Client: The target is a MoaD/ThiS family protein from a Desulfurococcaceae archaeon: MPVLRVHVLSDRLAKLLQCNEASIKVESGSYSINELIELISSHIHNIKSVLEKMRDSIFVAINGQVRYNYDEKIDVVDDVKIVIFEVGAGG

My starting minibinder is: MSLENLSKEEKRLFKKAIRLLRSFKKKHEEAKESKDAEKYEKVFELVKNRIKEKYGIEVKSWDDIIDYVEKGKLPPKDIVNMVVVAYSEIFLQ

A model of the two together, with the target as the first chain:
């Protein structure tokens, strides 16, 4: 069963999300990025609101590629690495 | 770069990319006397090598990268991807 492995690469984001990493078991299949975020919200409950509020300073990378179109479909066959990164004034 | 052809989202992404690059420049400079200095050097070298490999452009500093992006010679989306990936590889275990 594939696992979404989520990493939060910002101390500020990790405090807001109350989490610096999460592992979510998902069925294999084709998911939009919005659907992946919905699945992650079962473990990081406020992720949707934080990503919306801070969209100008957050990048989301999936399997080593930053994604900008959240309607894009991703084929989940194996474990997926998801990195949430914040650009801040101090980096 | 044509001013009239950038969408609102494309302009937002461009500014976001420049902020990212400036943040890494500042962090790299601040880290020179810390244990993270070597990690930031590795991040820069990975990004430098990918830019040379993909675009044939040799950059010597974060300022060079910023200049090339501002002049439209390096695509901001691809550079952001290279930086985020390099940072993740060096700082995550």

Consultant: Every structure and outcome here reflects a computed prediction, not a laboratory measurement.

Client: Would ordering E to Y at position 9, R to N at 19 and L to Y at 92 give me a better binder?

Consultant: No, a worse one is predicted. Binder R19 originally hydrogen-bonds to the target's D56 backbone, L92 rests against target H7 and L9, and E9 has no lasting contact. The variant cannot be placed reliably, so its contacts are unknown.

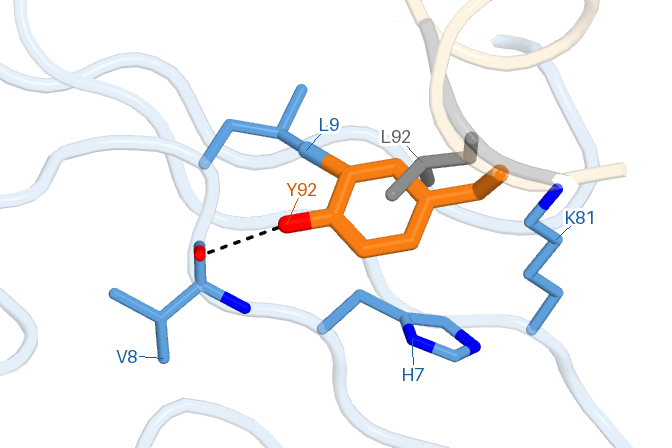
L to Y at position 92, old side chain gray and new orange, with target H7, V8, L9 and K81 in blue. Each close-up shows one of several predicted models, with close polar atoms joined by dashes; a bond that most other predictions lack is treated as absent in the text.

Client: Do F to Y at position 24 and L to D at 92 improve affinity?

Consultant: No, predicted affinity drops sharply, leaving no dependable pose. Binder F24 normally meets target F85. Adding a hydroxyl there, or a charge beside target L9, may spoil a nonpolar contact.

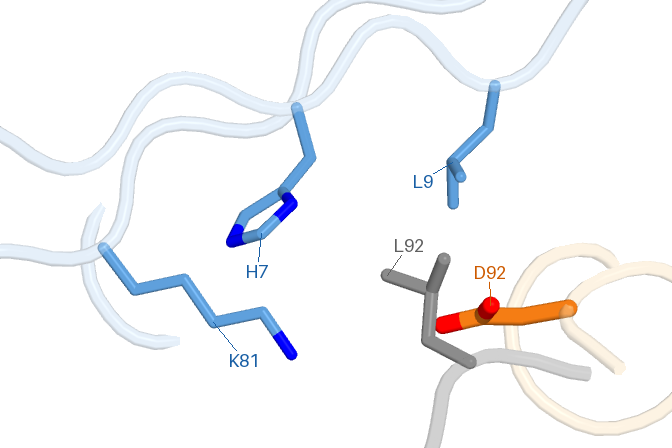
L to D at position 92, near target H7, L9 and K81.

Client: Will K to S at position 16, K to F at 27 and L to R at 92 let the binder engage more strongly?

Consultant: No, far less strongly in the model, and its placement is uncertain. Binder K16 hydrogen-bonds to the backbone of target R55 and I58, which serine probably cannot reach. K27's contact with target G90 and L92's packing are also at risk.

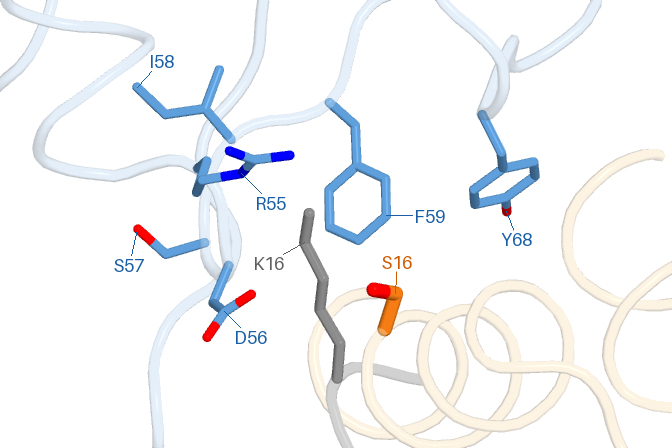
K to S at position 16, near target R55 through F59.

Client: If I introduce N to Q at position 81 and Y to N at 87, does binding go down?

Consultant: No, predicted binding goes up, making this the reference to build on. Binder N81 hydrogen-bonds to the target's V66 backbone; the longer Q81 bonds to both G64 and V66 and lies against Q65. That may outweigh position 87's reduced packing against target L9 and F85, though neither substitution is tested alone.

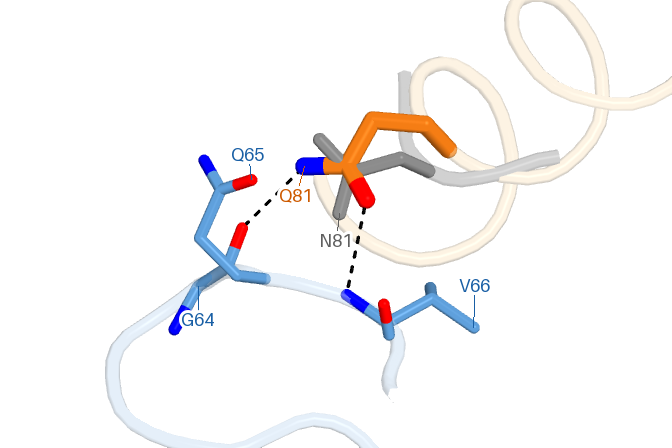
N to Q at position 81, near target G64, Q65 and V66.

Client: Gain, loss or no change from S to H at position 23, Q to N at 81 and N to E at 87?

Consultant: A large predicted loss, with no trustworthy pose. Shortening binder Q81 probably sacrifices its bond to target G64, while histidine may not fit where S23 bonds to the target's G88 backbone.

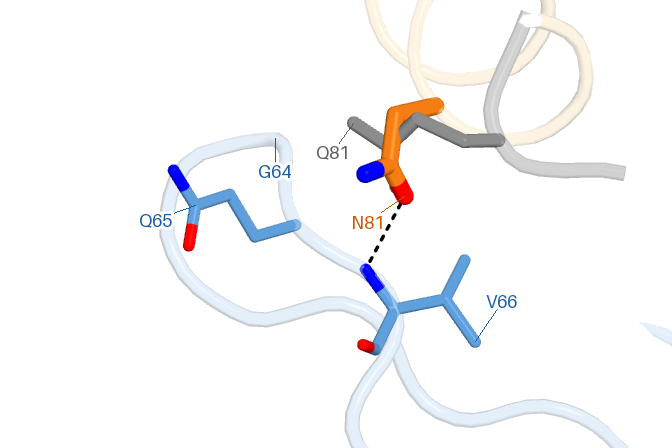
Q to N at position 81, near target G64, Q65 and V66.

Client: Before I order K to R at position 26, V to T at 47 and P to K at 75, do they hurt binding?

Consultant: No, they are predicted to help, and this becomes the reference. None of the old residues contacts the target steadily, and afterward only R26 grazes target G88. Binder V84 gains contact with target F59, but the contacts explain little.

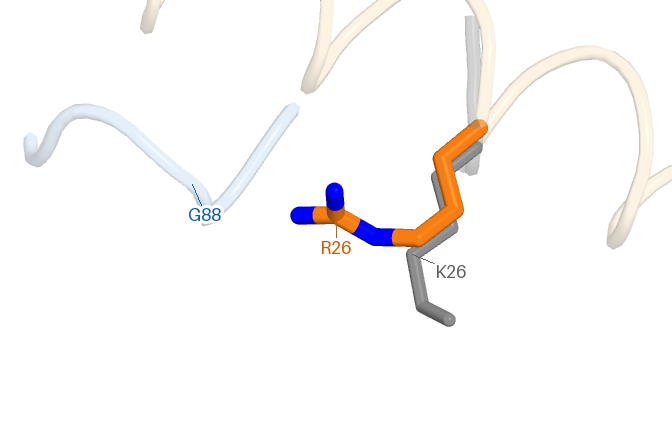
K to R at position 26, near target G88.

Client: Would R to I at position 12, R to H at 19 and L to F at 92 make a better binder?

Consultant: No, a much worse one is predicted. Binder position 12 loses its salt bridge to target D56, and position 19 its hydrogen bonds to D56 and S57. S23 also releases target G88. These losses plausibly dominate, since F92 keeps target H7 and L9 and adds K81.

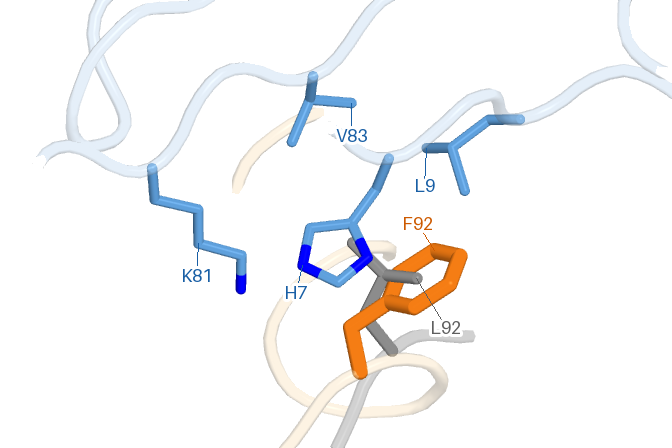
L to F at position 92, near target H7, L9, K81 and V83.

Client: Does affinity improve with K to L at position 16, K to N at 27 and V to Y at 80?

Consultant: No, computed affinity falls steeply, and the arrangement is unclear. Leucine cannot make binder K16's hydrogen bonds, and tyrosine may crowd the spot where V80 meets target F59 and V66.

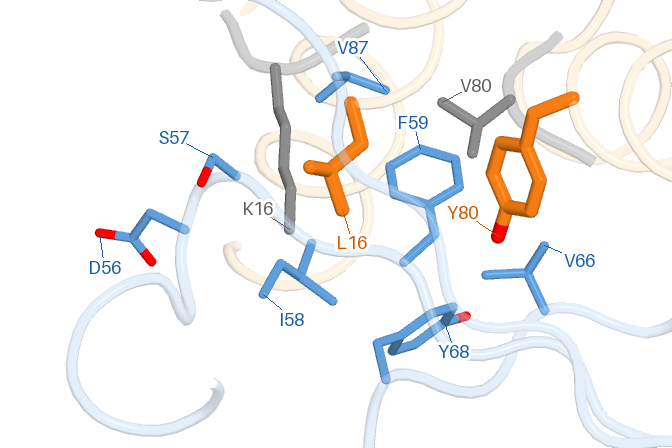
K to L at position 16 and V to Y at 80, near target D56, F59 and V66.

Client: Will K to Q at position 27 and Q to Y at 81 strengthen engagement?

Consultant: No, modelled engagement is far weaker, without a credible pose. Binder K27 only brushes target G88 and A89, so losing Q81's two bonds to the target backbone seems the likelier cause.

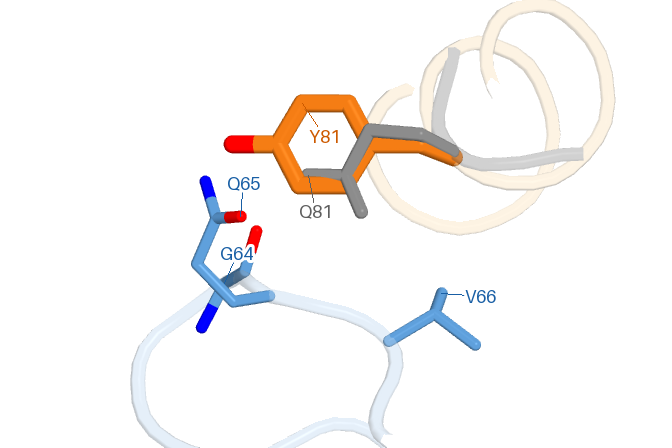
Q to Y at position 81, overlaid on the earlier pose, near target G64, Q65 and V66.

Client: If I introduce K to P at position 16, N to D at 87 and L to F at 92, does binding fall?

Consultant: Yes, predicted binding drops greatly, and no reliable complex emerges. Proline removes binder K16's hydrogen bonds and may distort helix 1. Aspartate may also forfeit N87's bond to the target's G91 backbone.

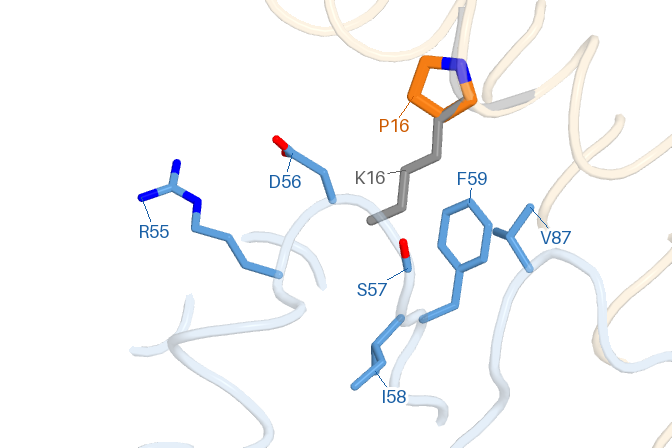
K to P at position 16, overlaid on the earlier pose, near target R55 through F59.

Client: Gain, loss or no change from S to T at position 61 and K to R at 77?

Consultant: Essentially no predicted change, so the reference stays. Binder loop position 61 has no steady contact either way, and R77 leans on target Y68 as lysine does.

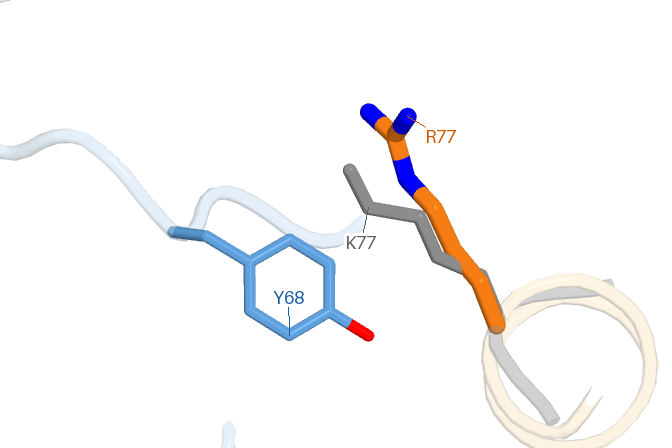
K to R at position 77, near target Y68.

Client: Before I order F to Q at position 24, Y to L at 68 and V to N at 85, does binding suffer?

Consultant: No, it is predicted to improve, and all three substitutions enter the reference. Binder N85 keeps valine's contact with target G64 and adds a hydrogen bond to its backbone. This may offset Q24's fainter contact with target F85 and N87's lost bond to target G91. Binder position 68, in helix 3, makes no steady contact before or after.

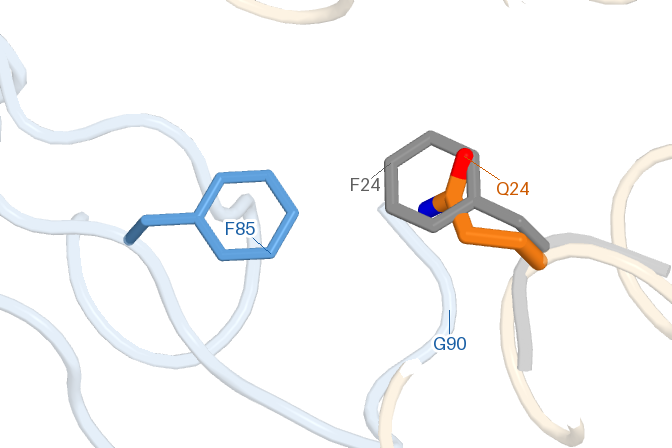
F to Q at position 24, near target F85 and G90.

Client: Would L to I at position 20, K to H at 77 and V to A at 84 give me a better binder?

Consultant: No, the prediction is far worse, and the pose shifts. Binder A84 keeps target F59 but loses V66 and F85, I20 trades target F85 for F59 and V87, and H77 leaves target Y68. Poorer filling of the hydrophobic center is a plausible cause.

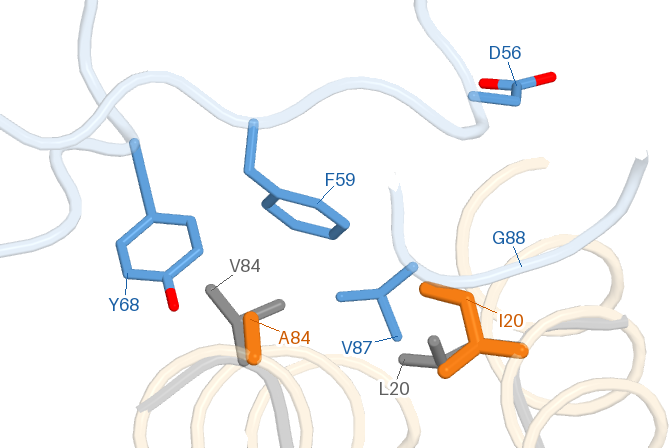
V to A at position 84 and L to I at 20, with the old binder overlaid on the new pose, near target F59 and V87.

Client: Do L to F at position 20, S to A at 23 and V to I at 43 improve affinity?

Consultant: No, expected affinity drops. Binder F20 adds target F59 and V87, but V80 and V84 lose packing, suggesting that the ring displaces its neighbors. A23 cannot make serine's hydrogen bond to target G88, and position 43 stays off the interface.

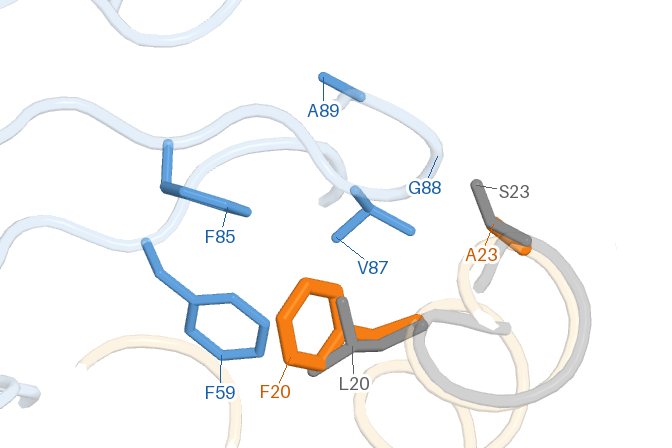
L to F at position 20 and S to A at 23, near target F59, F85, V87 and G88.

Client: Will K to R at position 77 and S to T at 88 make it engage more strongly?

Consultant: No, about as strongly in the model, so neither is kept. Binder R77 retains target Y68, while T88 skims target L9 and V83 like serine, plus K81. Binder N85 loses its packing against target G64.

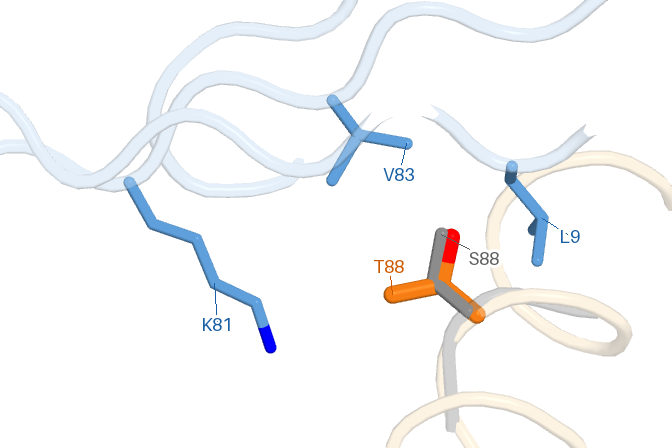
S to T at position 88, near target L9, K81 and V83.

Client: If I introduce K to R at both positions 52 and 77, does binding go down?

Consultant: No, predicted binding holds steady, and the reference stands. Both substitutions preserve charge, with binder position 52 off the interface and 77 still against target Y68.

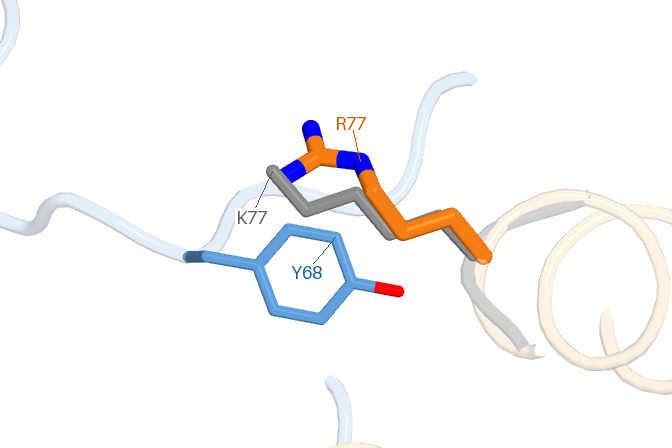
K to R at position 77, beside target Y68.

Client: Gain, loss or no change from R to K at position 50, K to R at 77 and S to T at 88?

Consultant: No real change is predicted, so none carries forward. Binder position 50 has no steady contact, R77 keeps target Y68, and T88 remains marginal. R26 gains a bond to the target's G88 backbone, while N85 loses packing against target G64.

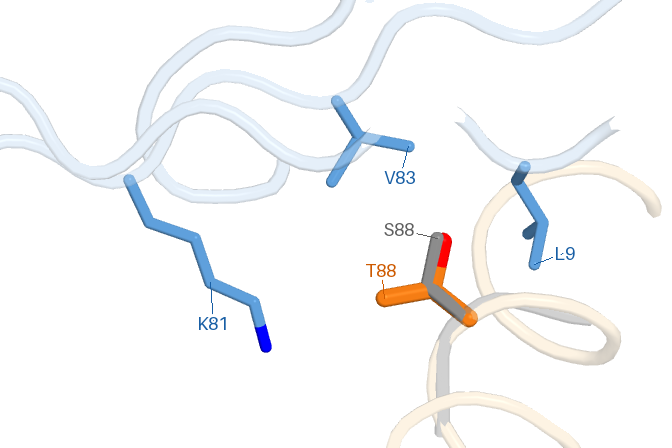
S to T at position 88, beside target L9, K81 and V83.

Client: Which design is best overall, and what does this target want?

Consultant: The current reference, predicted to bind far better than the start: MSLENLSKEEKRLFKKAIRLLRSQKRKHEEAKESKDAEKYEKVFELTKNRIKEKYGIEVKSWDDIIDLVEKGKLKPKDIVQMVVNANSEIFLQ

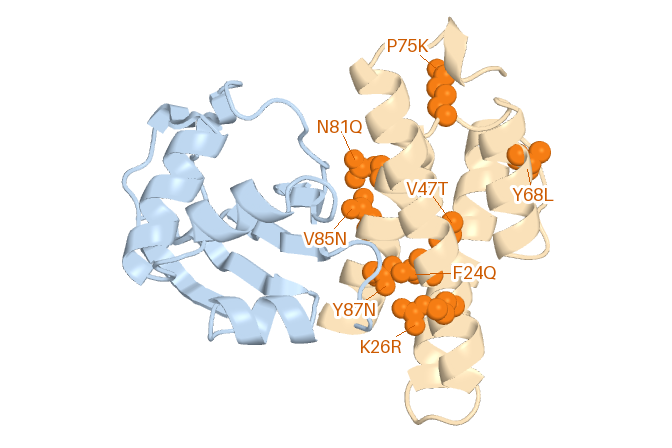
The final complex, target pale blue and binder pale orange, with side chains that differ from the start as orange spheres.

The predictions favor a hydrophobic center bordered by hydrogen bonds to the backbone of target loops. Modestly sized binder L20, V80 and V84 cover target F59, V66 and F85. L92 meets target H7 and L9, while L13 and either lysine or arginine at 77 meet target Y68.

On helix 1, they favor long, positive R12, K16 and R19 around target D56, and a small hydrogen-bonding S23 at target G88. On helix 4, they favor the amides Q81 and N85 facing the target's G64 to V66 loop.

Because substitutions come in groups, individual blame is uncertain. Still, the predictions argue against removing those positive charges or hydrogen bonds, shrinking V84, replacing L92, or putting aromatic rings at binder positions 20, 80 and 81.